Designing a nanobody against lysine-specific demethylase 4B

The starting design is a 126-residue nanobody set against lysine-specific demethylase 4B from Neoptera, possibly a single domain of that protein. All structures and binding effects here, however plausible, are computed rather than measured.

Target: MWKTTFAWHTEDMDLYSINYLHFGAPKTWYAIPPEHGRRLERLANGFFPTNYQSCQSFLRHKMSLISPQILRQYSIPCNKITQEAGEIMITFPYGYHAGFNHGFNCAESTNFATPRWVEYGKRATQCTCSKDMVKISMDTFVKRFQPDRYELWLRGEDIGPHPEDPRQTAAPMPSKMDLL

Starting design: QVQLQESGGGLVQAGGSLRLSCAASGGTSDLILMAWFRQAPGKAREFAAGIFVIIGITDYEDSVKGRFTISRDNAKNTMYLQMNSLKPEDTAVYYCAAAPPEPRLSLRNLNYYAYWGKGTQVTVSS

Here is the predicted structure of the unmutated complex.
């Protein structure tokens, strides 16, 4: 039986993703609830300290394999879902996922946003060790969907917790890339 | 709360055409699946046509493929079902359905649709 795997990651800018399996062998997914994403990150930092020292966002390189058994040892909740042909899988903002194909198949995927995503996008971390890492300008999204927060955000005064990590008490001040 | 309202049903001769509309309102920016289901008298509600809003993938029940076309107007939050070459067995109440993001979805499975319209009657006479 032939298999291909995909490593633990969230989507670029912590966007939603959609995956439609057109035909072929099933795809098995492992997904960590977004509210436990920081726990996975801490575990990964401990298991791959050299990678972490080189890049604090090294999981965005999509090269880190962590077994469900290890996740259970560290009490990190992990859902297992098998996607059959004709089914759609949705990953949620800041939802870490990994998995494998059971064999040859054909799938189509893309990222998408909703108004709920905007707060995640304001706070998404980036890999700084690669010139090709994705960054989306947040100015239009914050101005349109969070008009009461926009001026505060521009000044670095956008106080409030990350949707999935209450220890993050404010949105980062926008970068130059956010304002293009 | 999302509300769906169908229109465009009615009586038509076999071989004729109808266009159904489904207007969505109230929190519609979260909707990612939309579909038409139909229920003939004495039968279970069954899938007719569906569309994945984000990427435009469509699917049709075999008996309507080639005759029915589903489409959407993003600006108006309205889904359409163009029904051509209608047959008496197409007689049913047609329901608009929609779903928000959930971890696993399927266009054909009525249990994944959270929001439903009240239905519009389509009657095809011989």
């Amino acid at each position: 039986m032939w298999k291909t795997t995909f490593a633990w990651h969230t989507e670029d800018m912590d966007l939603y993703s959609i995956n439609y399996l057109h035909f072929g062998a099933p795809k098995t997914w492992y997904a960590i609830p977004p509210e436990h994403g920081r726990r996975l990150e801490r575990l990964a930092n401990g298991f791959f300290p050299t990678n972490y020292q080189s890049c604090q966002s090294f999981l965005r390189h999509k090269m880190s394999l962590i077994s469900p058994q290890i996740l259970r040892q560290y009490s990190i909740p992990c859902n297992k879902i098998t996607q059959e042909a004709g089914e759609i899988m949705i990953t949620f903002p800041y939802g870490y996922h990994a998995g494998f194909n059971h064999g040859f198949n054909c799938a189509e995927s893309t990222n998408f946003a909703t108004p709920r995503w905007v707060e995640y996008g304001k706070r998404a971390t980036q890999c700084t060790c690669s010139k090709d890492m994705v960054k989306i300008s947040m100015d239009t999204f914050v101005k349109r969907f969070q008009p009461d927060r926009y001026e505060l955000w521009l000044r670095g005064e956008d106080i409030g917790p990350h949707p999935e990590d209450p220890r993050q008490t404010a949105a980062p001040m926008p970068s130059k890339m956010d304002l293009l | 709360q999302v509300q769906l309202q169908e229109s465009g049903g009615g009586l038509v001769q076999a071989g004729g055409s109808l266009r159904l509309s489904c207007a969505a309102s109230g929190g519609t920016s979260d909707l990612i699946l939309m579909a038409w289901f139909r229920q003939a008298p004495g039968k279970a509600r069954e899938f007719a046509a569906g569309i994945f809003v984000i990427i435009g993938i469509t699917d049709y029940e075999d008996s309507v493929k080639g005759r029915f076309t589903i489409s959407r107007d993003n600006a108006k939050n309205t889904m359409y079902l163009q029904m051509n070459s209608l047959k008496p067995e197409d007689t049913a109440v047609y329901y608009c359905a929609a779903a928000p993001p959930e971890p696993r979805l399927s266009l054909r499975n009525l249990n994944y649709y959270a929001y439903w319209g009240k239905g519009t009657q389509v009657t095809v006479s011989s």

Numbering is sequential along each chain, with no antibody scheme. The nanobody covers a largely hydrophobic patch of strands. Its CDR3 forms backbone hydrogen bonds with target I88 and I90, CDR2 rests on target I18, Y20, I88, T110 and F112, and CDR1 meets target I90, F112 and P115. Each variant alters the baseline, the best design so far.

1. P103I and R104K change CDR3, where P103 bonds to the backbone of target I90 and touches F92, and R104 lies on target I81 and M89 and bonds to the T82 backbone. In silico, the pair should raise affinity, and it becomes the baseline. Both hydrogen bonds persist, I103 meets target I81, and K104 adds a salt bridge to target E87. Either substitution could be responsible.

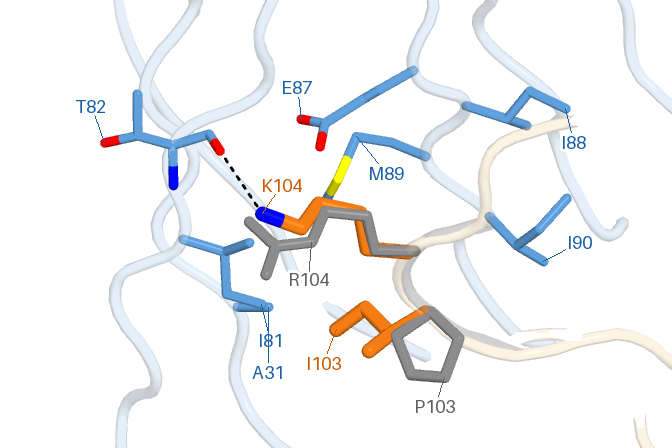
P103I and R104K near target I81, T82, E87, M89 and I90, with old side chains gray, new ones orange and target residues blue. Each close-up shows one of several predicted models, with close polar atoms joined by dashes; the description keeps to bonds found in a majority of the models.

2. P101F replaces a CDR3 proline resting on target Y16 and F92. Per the model, it probably leaves recognition intact, and the baseline stands. The ring also reaches target F112, but binder I32 loses that contact and CDR2 shifts from target Y20 toward I18. Gains and losses may cancel.

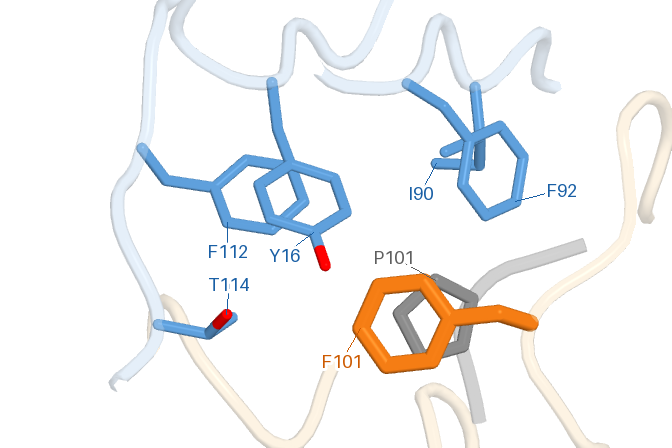
P101F beside target Y16, F92 and F112.

3. L105M alters the CDR3 leucine that meets target I88 through both backbone and side chain. This variant is a stronger predicted binder and is carried forward. M105 keeps both interactions, while binder I54, I55 and P101 gain target I18, Y20 and I90, respectively, and a few other contacts lapse. Flexible methionine may let the loops settle better.

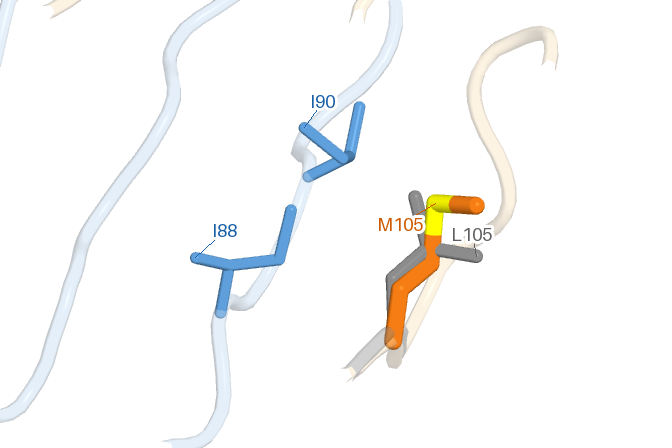
L105M beside target I88 and I90.

4. F52W enlarges a CDR2 ring lying against target Y20 and I88. In silico, it should lower affinity, so it is dropped. W52 retains only target I88, and binder I54 loses target I18. The indole may be too bulky here.

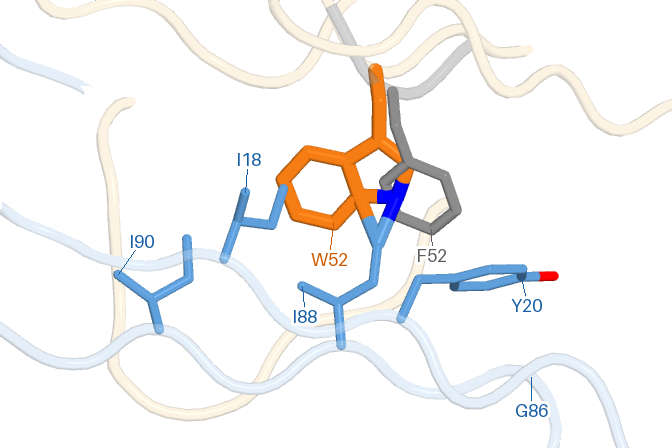
F52W near target I18, Y20 and I88.

5. I32V removes a methyl group from the CDR1 residue touching target I90 and F112. Per the model, it probably enhances recognition, and V32 joins the baseline. The contacts are unchanged and do not explain the gain, though a smaller hydrophobe may fit more comfortably.

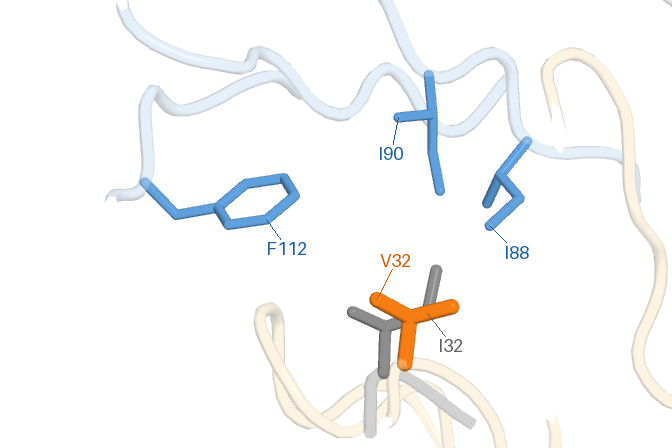
I32V beside target I90 and F112.

6. E102Y replaces a CDR3 glutamate that only grazes target I90 and F92. The variant is predicted to bind about as well as the baseline and is not kept. Tyrosine is just as peripheral, so this side chain probably contributes little.

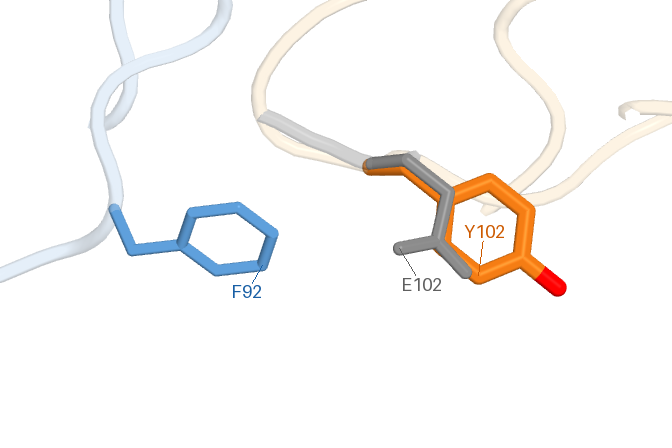
E102Y near target F92.

7. I55R puts a charge in CDR2, where isoleucine contacts target I18 and Y20. In silico, it should reduce affinity, and I55 stays. Arginine meets target T110 and forms a salt bridge with E108, but leaves both former partners, while binder I54 also loses target I18. The ion pair apparently cannot repay the lost hydrophobic packing.

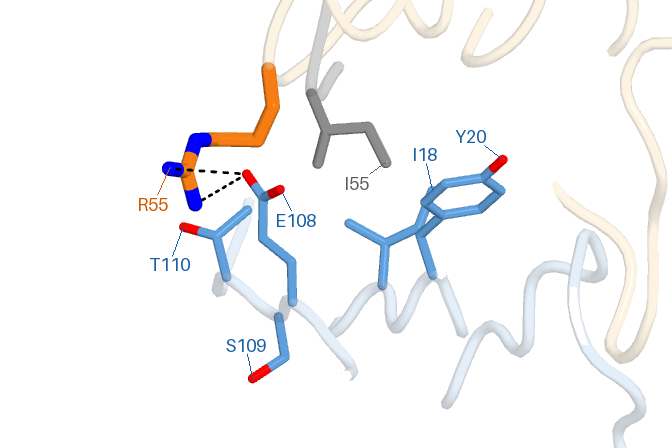
I55R among target I18, Y20, E108 and T110.

8. F52N and E102S replace the CDR2 ring on target Y20 and I88 and the CDR3 glutamate at the fringe of target I90 and F92. Per the model, the pair probably improves recognition, and both are adopted. Neither new residue makes much contact. Binder L33 gains target I88 as M105 loses its packing there, and binder I55 trades target Y20 for E108. Relief of crowding at 52 would fit the tryptophan result, but neither substitution is tested alone.

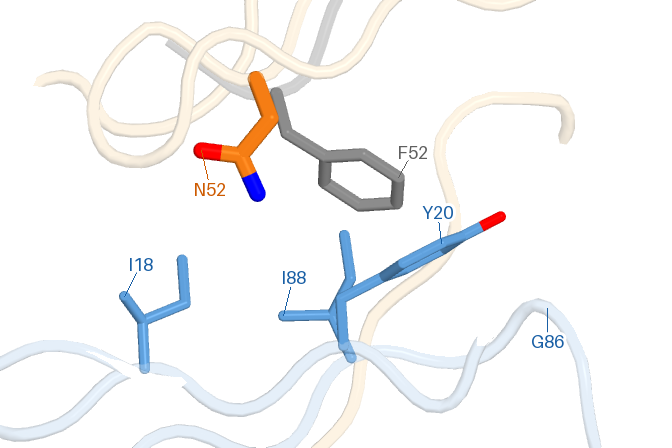
F52N near target I18, Y20 and I88.

9. S29D changes the CDR1 serine against target P115. The variant is an about equally effective predicted binder, so S29 remains. Aspartate keeps that contact and adds a salt bridge to target R144. At the edge of the site, competing water may make such a bridge worth little.

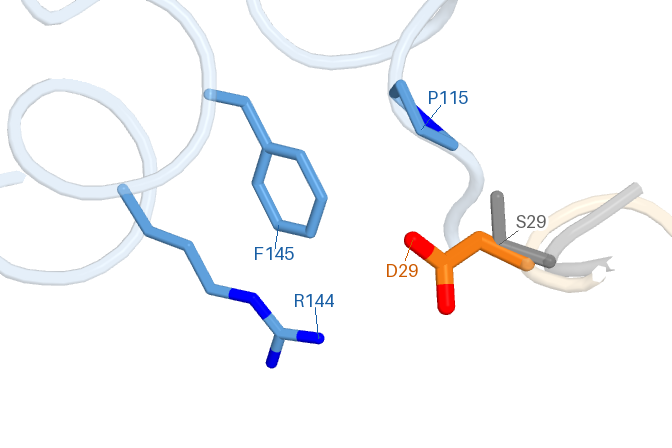
S29D near target P115 and R144.

10. D30G removes a CDR1 side chain that just brushes target T114 and P115. In silico, it should leave affinity about the same, and the baseline holds. Glycine merely skims target T114, suggesting that the aspartate supplies little.

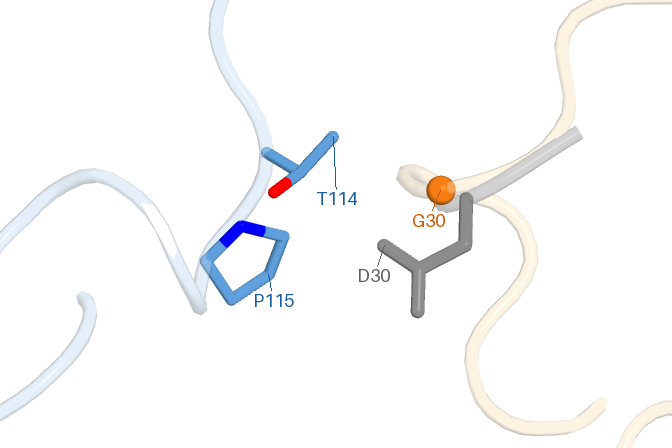
D30G near target T114 and P115.

11. S29M and V32W enlarge the CDR1 residues on target P115 and on target I90 and F112, respectively. Per the model, the pair probably impairs recognition severely, and it is discarded. M29 finds no stable partner. W32 adds target Y16, but binder L33, I55 and I57 lose target I88, E108 and H22, respectively. Tryptophan may wedge the loops out of place, although its effect cannot be separated from methionine's.

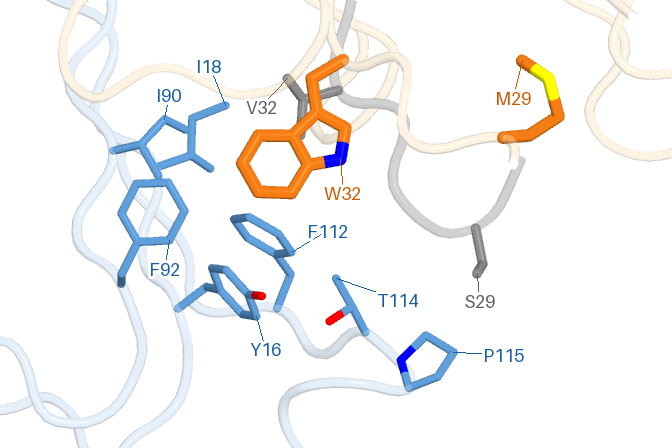
S29M and V32W near target Y16, I90, F112 and P115.

12. S102D restores a negative charge where the CDR3 serine skirts target I90 and F92. Predicted binding matches the baseline's, and serine stays. Aspartate scarcely reaches those residues either, again suggesting a tolerant position.

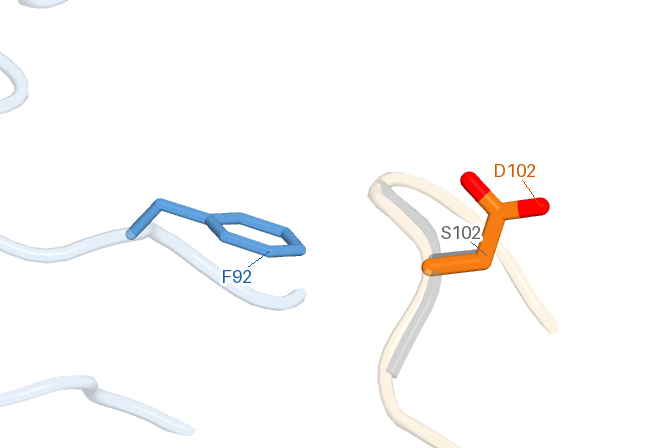
S102D near target F92.

13. I55K and K104Y replace the CDR2 isoleucine on target I18 and E108 and the CDR3 lysine that engages target T82, E87 and M89. In silico, they should lower affinity sharply, and neither is kept. The model cannot place this variant reliably, so its contacts are unknown. Charging position 55, as in variant 7, and removing the salt bridge to target E87 are both plausible causes.

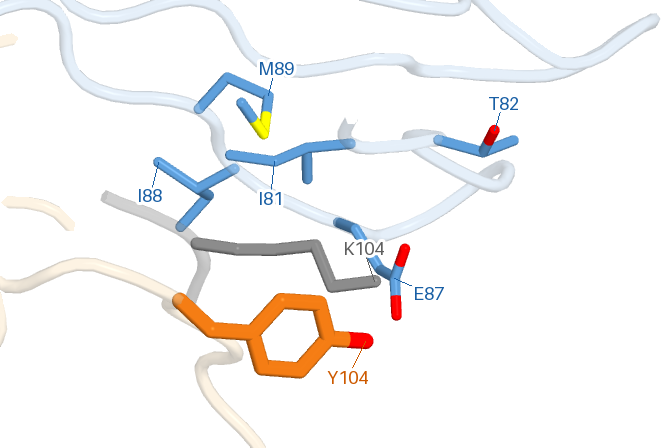
K104Y near target T82, E87 and M89, with the variant laid onto the earlier design's pose.

14. L33F and L107F replace a CDR1 leucine touching target I88 and a CDR3 leucine that hardly reaches it. Per the model, recognition probably suffers greatly, and both leucines stay. Both rings contact target I88, while binder I55 and I57 lose target E108 and H22. The combined bulk may displace CDR2.

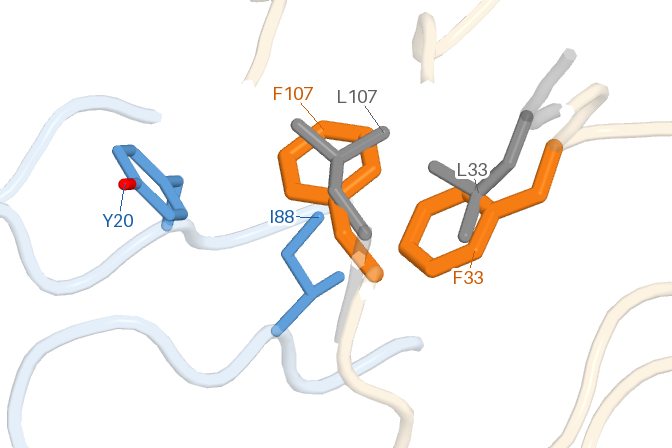
L33F and L107F near target Y20 and I88.

15. V32T and I57M change the CDR1 valine on target I90 and F112 and the CDR2 isoleucine on target Y20 and H22. This variant is a far weaker predicted binder and is set aside. T32 loses target F112, M57 loses target H22, and binder I55 leaves target I18 and E108. A hydroxyl may suit the hydrophobic patch poorly, or methionine may unsettle CDR2.

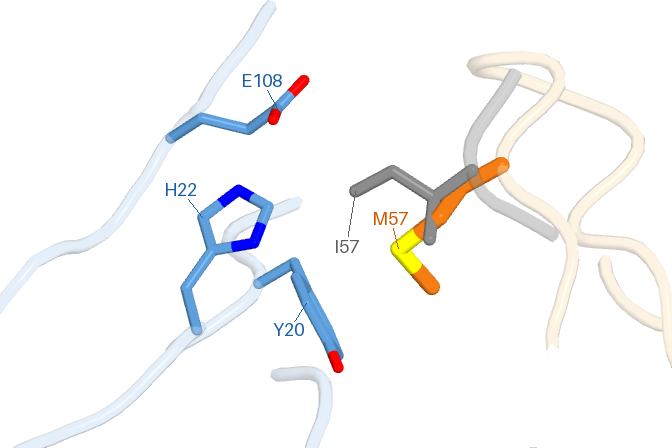
I57M near target Y20, H22 and E108.

16. I103D and L107R add charges to CDR3, where I103 bonds to the backbone of target I90 and L107 lies just off target I88. In silico, affinity should fall steeply, and the baseline is retained. No trustworthy binding arrangement emerges. Either charge could be costly to bury against these hydrophobic strands.

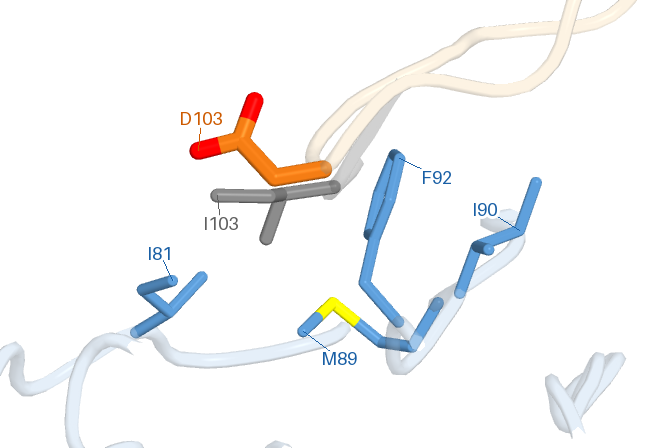
I103D near target I81, M89, I90 and F92, with the variant laid onto the earlier design's pose.

The best design is variant 8, carrying I32V, F52N, E102S, P103I, R104K and L105M. It is predicted to bind far better than the start, through a confidently modelled interface.

Final design: QVQLQESGGGLVQAGGSLRLSCAASGGTSDLVLMAWFRQAPGKAREFAAGINVIIGITDYEDSVKGRFTISRDNAKNTMYLQMNSLKPEDTAVYYCAAAPPSIKMSLRNLNYYAYWGKGTQVTVSS

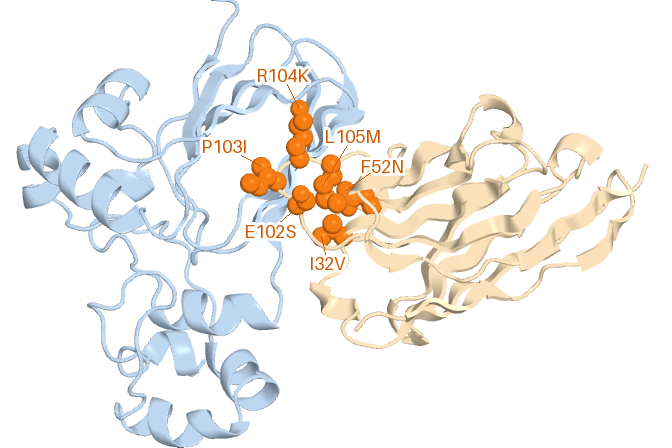
The final complex, with the target pale blue, the binder pale orange and side chains that differ from the start as orange spheres.

The predictions favor a CDR3 that pairs its backbone with target I90 and I88, here through I103 and M105, with K104 between them reaching target T82 and E87. Around this anchor, they favor modest hydrophobic side chains: binder V32 on target I90 and F112, L33 on I88, I54 on I18 and F112, I55 on I18 and E108, and I57 on Y20 and H22. Binder P101 covers target Y16, I90 and F92, and phenylalanine there offers no advantage. Binder position 52 seems to prefer a small residue, while 30 and 102 tolerate the changes tried.

The predictions disfavor tryptophan at binder position 52 and arginine at 55. On the weaker evidence of paired substitutions, they also disfavor large rings at 32, 33, 104 and 107, threonine at 32, methionine at 29 and 57, and charges at 103 and 107. An added contact or salt bridge does not by itself improve predicted binding, and preserving the hydrophobic fit appears to matter more.